User: What surface does this nanobody cover on its target, a carrier domain-containing protein?

Target: MTNDDVRARVREFLAPQLNGQPLADSDDFFALGYVNSLFAMQLALFVEKEFAFALGPADMDFDNFRTVDGLVRLVTSRTAATA

Starting nanobody: QVQLVESGGALVQPGGSLRLSCAASGFTVSDYNMRWYRQAPGKEREWVAAILGFPGFLTYEDSVKGRFTISRDDARNTVYLQMNSLKPEDTAVYYCAAGSPDDYAGVKSESSVDHWGQGTQVTVSS

Co-folded model of the target and the binder:
Amino acid sequence: MTNDDVRARVREFLAPQLNGQPLADSDDFFALGYVNSLFAMQLALFVEKEFAFALGPADMDFDNFRTVDGLVRLVTSRTAATA
Amino acid sequence: QVQLVESGGALVQPGGSLRLSCAASGFTVSDYNMRWYRQAPGKEREWVAAILGFPGFLTYEDSVKGRFTISRDDARNTVYLQMNSLKPEDTAVYYCAAGSPDDYAGVKSESSVDHWGQGTQVTVSS
Repeated sequence: MTNDDVRARVREFLAPQLNGQPLADSDDFFALGYVNSLFAMQLALFVEKEFAFALGPADMDFDNFRTVDGLVRLVTSRTAATA
Repeated sequence: QVQLVESGGALVQPGGSLRLSCAASGFTVSDYNMRWYRQAPGKEREWVAAILGFPGFLTYEDSVKGRFTISRDDARNTVYLQMNSLKPEDTAVYYCAAGSPDDYAGVKSESSVDHWGQGTQVTVSS
């Protein structure tokens, strides 16, 4: 799975929260106020289910979850490292 | 009534380790953004780390990242701060705080803190 594939799936998951507003890959969508605590739970579950890996304590760094770039980095590092 | 009680502060040598505890009563720690702040003598209180309610995202001030670990024991309703590789500049009173569960944007700010503990003194000196 390429970085572009991961990015597309992440953006598809985020799209309903944005209501058509633009979001750069480096934008913090929590700080911008687009999402809430319910979404935070859904986001963690989405990552595990969509990309088929379990989140461990080292993965739970909020910087991994607050931007599209962060999510892509987390997913690609975890799925690429399984060799 | 709501209460936060910190413990574990001590005098330690540079390079040493401490674990701070923050026991909560009157609310469930997993329902809040639980945070640690610190205040060095003559300075403003500053944010150190947070564990964000559910699902428990972790965030740290840059100067402590890799040395400090925030964690939570839901069964004991207690939050911890494991501090390793301590430096003299870590000397401060450390405060546990409970922040609004929906305030992800203001996690570093004190404006969204609902409850404060009394503080525990950490001193790093030879």

Model: It covers a mostly helical patch, where hydrophobic target residues such as F30, A40, M41, M60 and F62 lie alongside polar S37 and acidic D61 and D63. The nanobody meets it mainly with CDR2 and CDR3. All structures and binding outcomes here are predicted, not measured. Numbering is sequential along each chain, with no antibody scheme, and each step is compared with the parent, the best design so far.

User: What does V107Y do in CDR3?

Model: It comes out far ahead in the prediction and becomes the parent. Valine has no steady contact with the target, whereas tyrosine hydrogen-bonds to target R66, so its reach and hydroxyl probably help. Binder F57 also gains contact with target F30, and binder D102 bonds to the backbone of target S37.

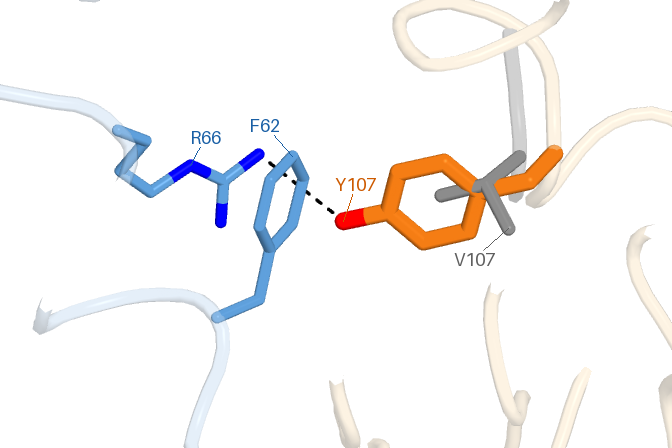
V107Y near target F62 and R66, with the old side chain gray, the new one orange and target residues blue. In every panel, a dashed line is a polar contact in that particular model; the discussion ignores those that don't recur across predictions.

User: And D102L, in the same loop?

Model: Predicted affinity is lower, so aspartate stays. It hydrogen-bonds to both the side chain and backbone of target S37, while leucine can only rest against that residue. Losing those bonds is the likely cost, though contacts elsewhere with target F30 and A31 also go.

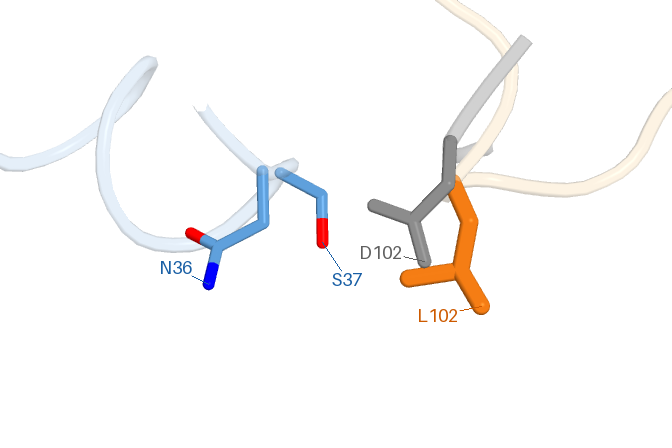
D102L beside target N36 and S37.

User: What about P101I next door?

Model: The modelled interface improves, and the mutation is carried forward. Proline only grazes target S37, whereas isoleucine sits against it, suggesting that the branched side chain fills this space better.

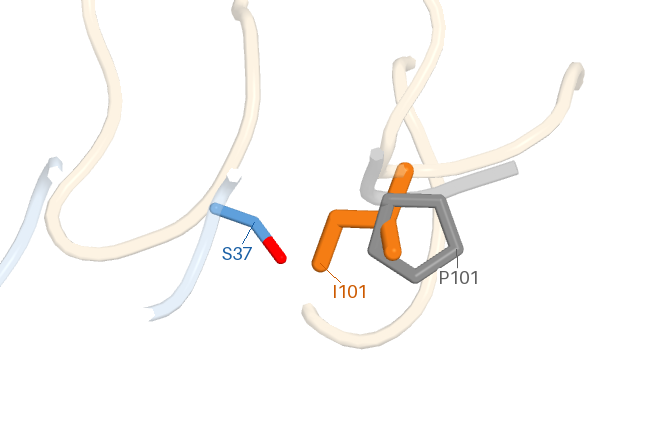
P101I next to target S37.

User: How does Y104F fare in CDR3?

Model: Predicted affinity is about unchanged, and the parent keeps tyrosine. Both rings contact target F30, S37 and F62. Phenylalanine trades target N36 for A40, and binder F57 loses target F30. The hydroxyl appears dispensable here.

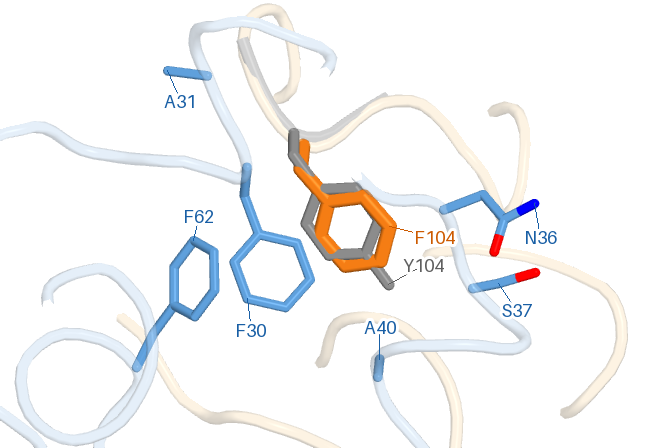
Y104F among target F30, N36, S37, A40 and F62.

User: What happens with Y107W?

Model: It is a poorer predicted binder and is set aside. Tryptophan leans on target F62 but lacks the hydrogen bond to R66, while binder F57 and T59 lose touch with target F30 and F62, respectively. A larger ring apparently cannot replace the polar link.

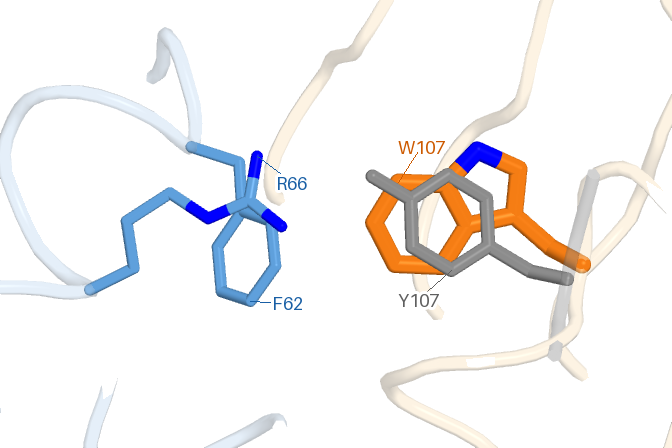
Y107W with target F62 and R66.

User: What about F57M in CDR2?

Model: It comes out behind in the prediction, so phenylalanine remains. The ring nestles among target F30, A40, M60, F62 and F65, and methionine keeps all but M60. A flexible chain probably fills this hydrophobic site less well, even though a backbone hydrogen bond appears between binder F54 and target M41.

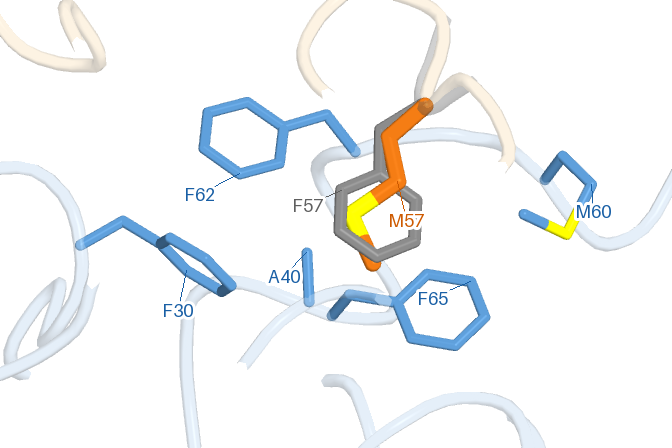
F57M amid target F30, A40, M60, F62 and F65.

User: And F57L?

Model: The modelled interface deteriorates, and the parent stands. Leucine retains target M60, F62 and F65 but misses F30 and A40, plausibly because it is shorter. Nearby, binder P55 exchanges target A44 for M41.

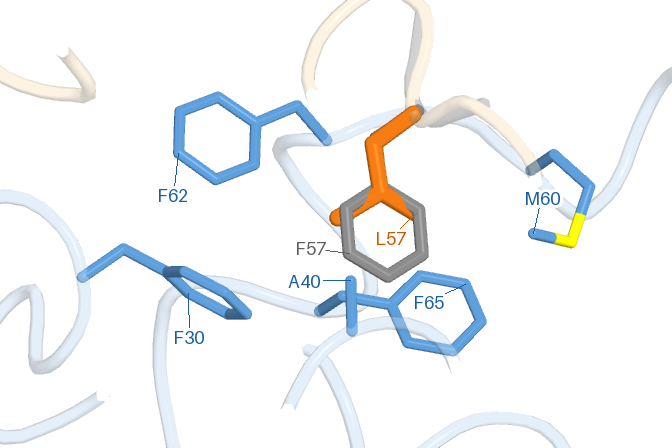
F57L with target F30, A40, M60, F62 and F65.

User: How about F57I?

Model: Predicted affinity is far lower, and the mutation is dropped. Isoleucine also misses target F30 and A40, although binder F54 gains a backbone bond to target M41 and binder Y107 meets target F62. The contacts don't explain the larger penalty; branching close to the backbone may fit poorly.

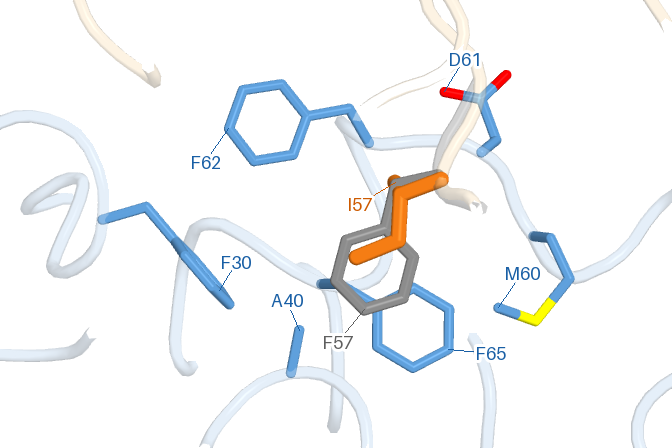
F57I among target F30, A40, M60, F62 and F65.

User: What does F54R do in CDR2?

Model: It is a better predicted binder and becomes the parent. Phenylalanine lies against target M41, which arginine only brushes. Binder P55 picks up target A40 and M41 while releasing M60, and binder T59 and Y104 lose their hold on target F62 and S37, respectively. The benefit may come from the loop resettling, but the contacts give no clear cause.

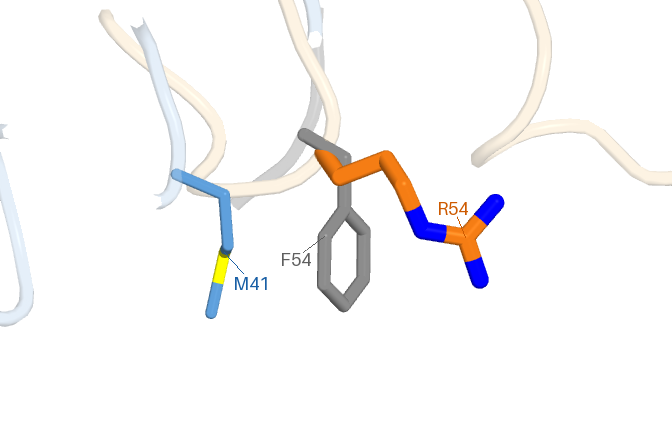
F54R beside target M41.

User: Back in CDR3, what about I101S?

Model: This step comes out behind in the prediction, so isoleucine is retained. Serine, like the earlier proline, hardly reaches target S37, which supports the idea that side-chain bulk is useful here.

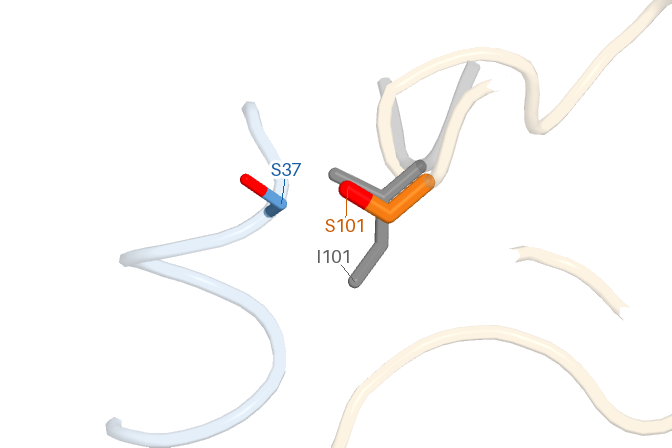
I101S next to target S37.

User: And Y107R?

Model: The modelled interface deteriorates sharply, and tyrosine stays. Arginine contacts target F62 but replaces the hydrogen bond to R66 with a nearby positive charge, which probably repels it. Binder P55 also loses target A44, and binder F57 loses target F30.

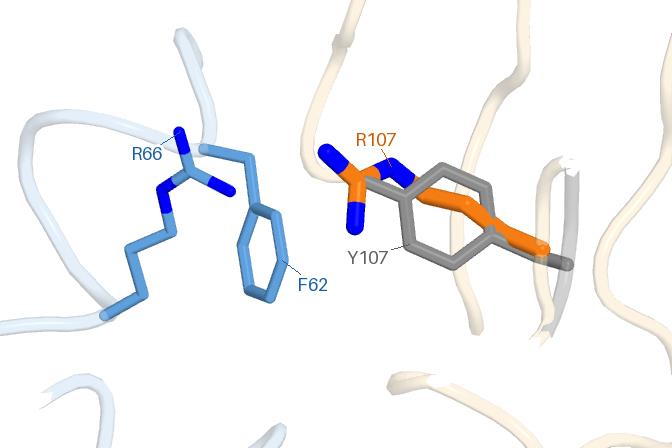
Y107R near target F62 and R66.

User: How does F57Y compare?

Model: It comes out about level in the prediction, leaving the parent as it is. Tyrosine keeps target A40, M60, F62 and F65, gives up F30 and hydrogen-bonds to the A40 backbone. Binder Y104 also regains target S37. Taken with the other substitutions, this suggests that the aromatic ring is what matters.

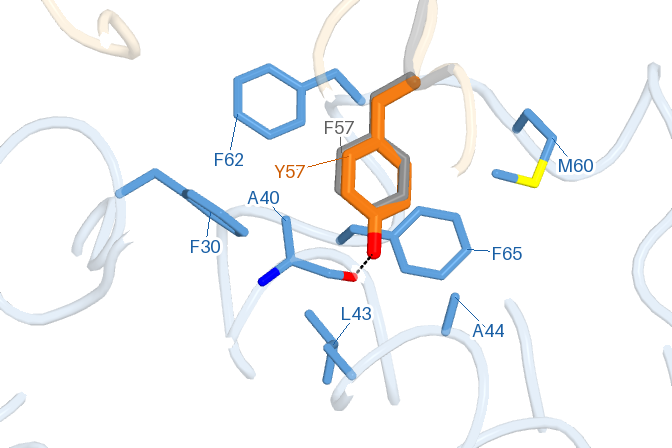
F57Y amid target F30, A40, M60, F62 and F65.

User: What about its neighbour, G56L?

Model: It is a far poorer predicted binder and is discarded. Either residue merely skims target M60, but the surroundings change: binder P55 loses target A44, and binder F57 loses target F30 and A40. The added bulk may unseat CDR2, outweighing new contacts from binder Y104 and Y107.

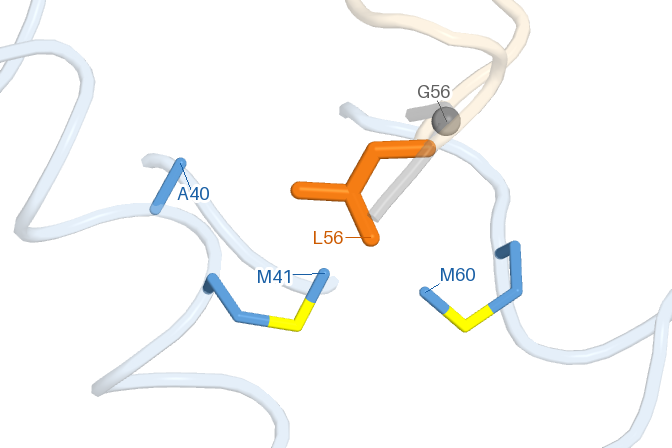
G56L near target A40, M41 and M60.

User: And P55G?

Model: Predicted affinity is much lower, so proline stays. Its ring fits against target A40, M41 and A44, whereas glycine makes only glancing contact with M41 and M60. The bond from binder Y107 to target R66 disappears too. Proline likely supplies both nonpolar surface and loop rigidity.

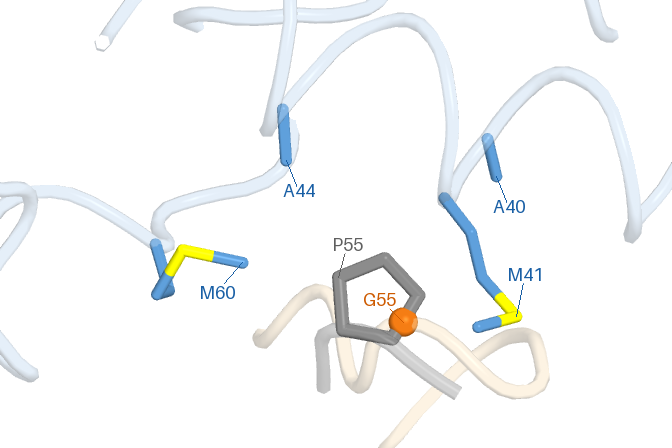
P55G with target A40, M41, A44 and M60.

User: What does Y104R do?

Model: It comes out far behind in the prediction and is not kept. Tyrosine lies against target F30 and F62 in the parent. The variant cannot be placed reliably, so its contacts are unknown, but a flexible, charged chain may suit that aromatic surface poorly.

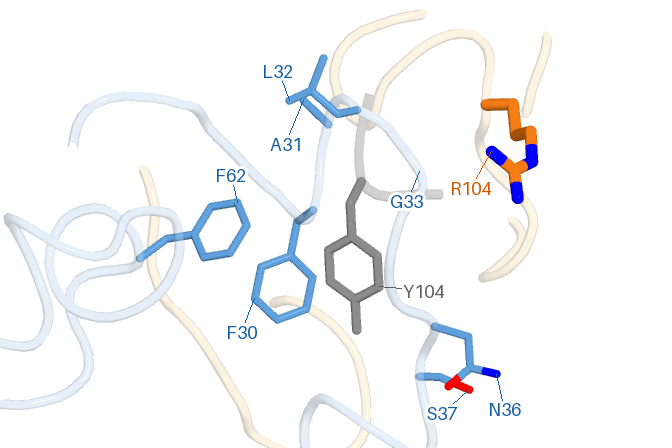
Y104R laid onto the parent's pose, near target F30, N36, S37 and F62.

User: How about T59Q in CDR2?

Model: Predicted affinity holds roughly steady, and threonine remains. Threonine scarcely meets target F62, while glutamine rests on it and hydrogen-bonds to D63 and R66. Losses may offset this: the salt bridge from binder K65 to target D63 breaks, and binder F57 leaves target F30.

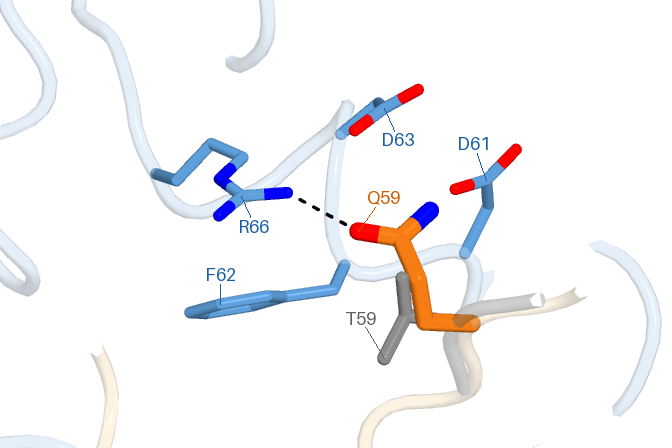
T59Q beside target D61, F62, D63 and R66.

User: And G56A?

Model: The modelled interface deteriorates, so glycine is kept. Contact with target M60 stays marginal. Binder L58 stops nestling against that methionine, while binder P55 gains it and Y104 gains target N36 and S37. These shifts offer no clear explanation, but the loop may need a backbone shape that glycine adopts more easily.

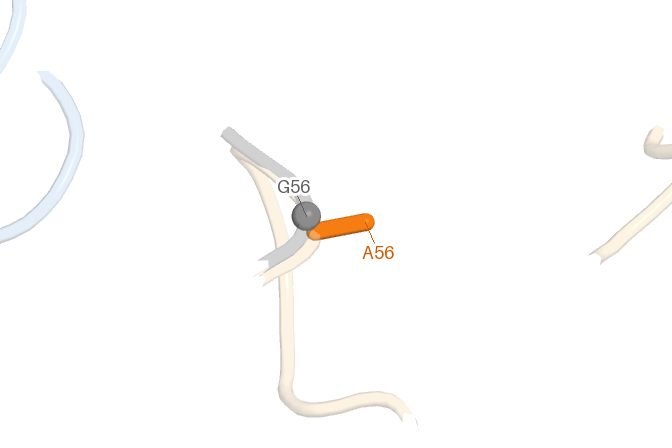
G56A, with no target residue close enough to be drawn.

User: What about A105R in CDR3?

Model: It is about an equal predicted binder, and the parent keeps alanine. Both residues contact target A31, so this position seems to have room for a long, charged side chain without benefiting from it.

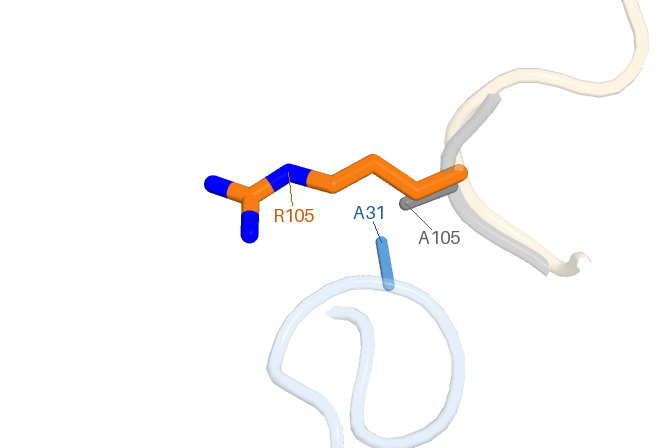
A105R next to target A31.

User: Which design ranks best overall?

Model: The F54R/P101I/V107Y variant, a far better predicted binder than the start, with a confidently modelled interface.

Its sequence: QVQLVESGGALVQPGGSLRLSCAASGFTVSDYNMRWYRQAPGKEREWVAAILGRPGFLTYEDSVKGRFTISRDDARNTVYLQMNSLKPEDTAVYYCAAGSIDDYAGYKSESSVDHWGQGTQVTVSS

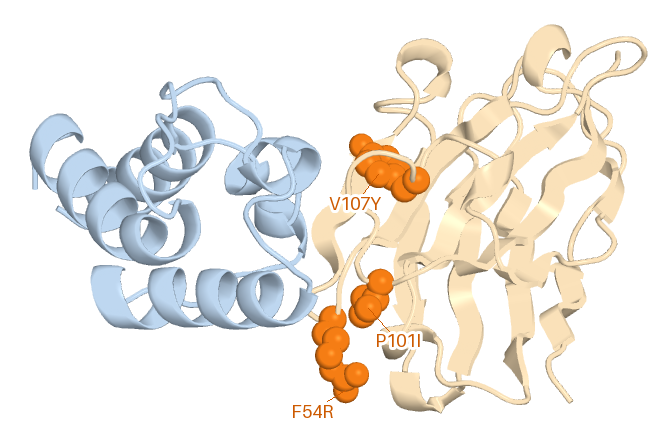
The whole final complex, with the target pale blue, the binder pale orange and the F54R/P101I/V107Y side chains as orange spheres.

User: So what does this target want from a binder?

Model: In CDR2, the predictions favor an aromatic ring, phenylalanine or tyrosine, at binder 57 against target A40, M60, F62 and F65. They also favor proline at 55, glycine at 56, and arginine over phenylalanine at 54. Binder L52 on target F62, backbone bonds from binder L58 to target M60 and F62, and salt bridges from framework K65 to target D61 and D63 complete this side, though no step mutates them.

In CDR3, they favor isoleucine at 101 and hydrogen-bonding aspartate at 102 beside target S37, an aromatic ring at 104 against target F30 and F62, and tyrosine at 107 to reach target R66. Glutamine at binder 59 and arginine at 105 are tolerated.

They disfavor aliphatic chains at binder 57, added bulk at 56, glycine at 55, serine at 101, leucine at 102, tryptophan at 107, and arginine at either 104 or 107.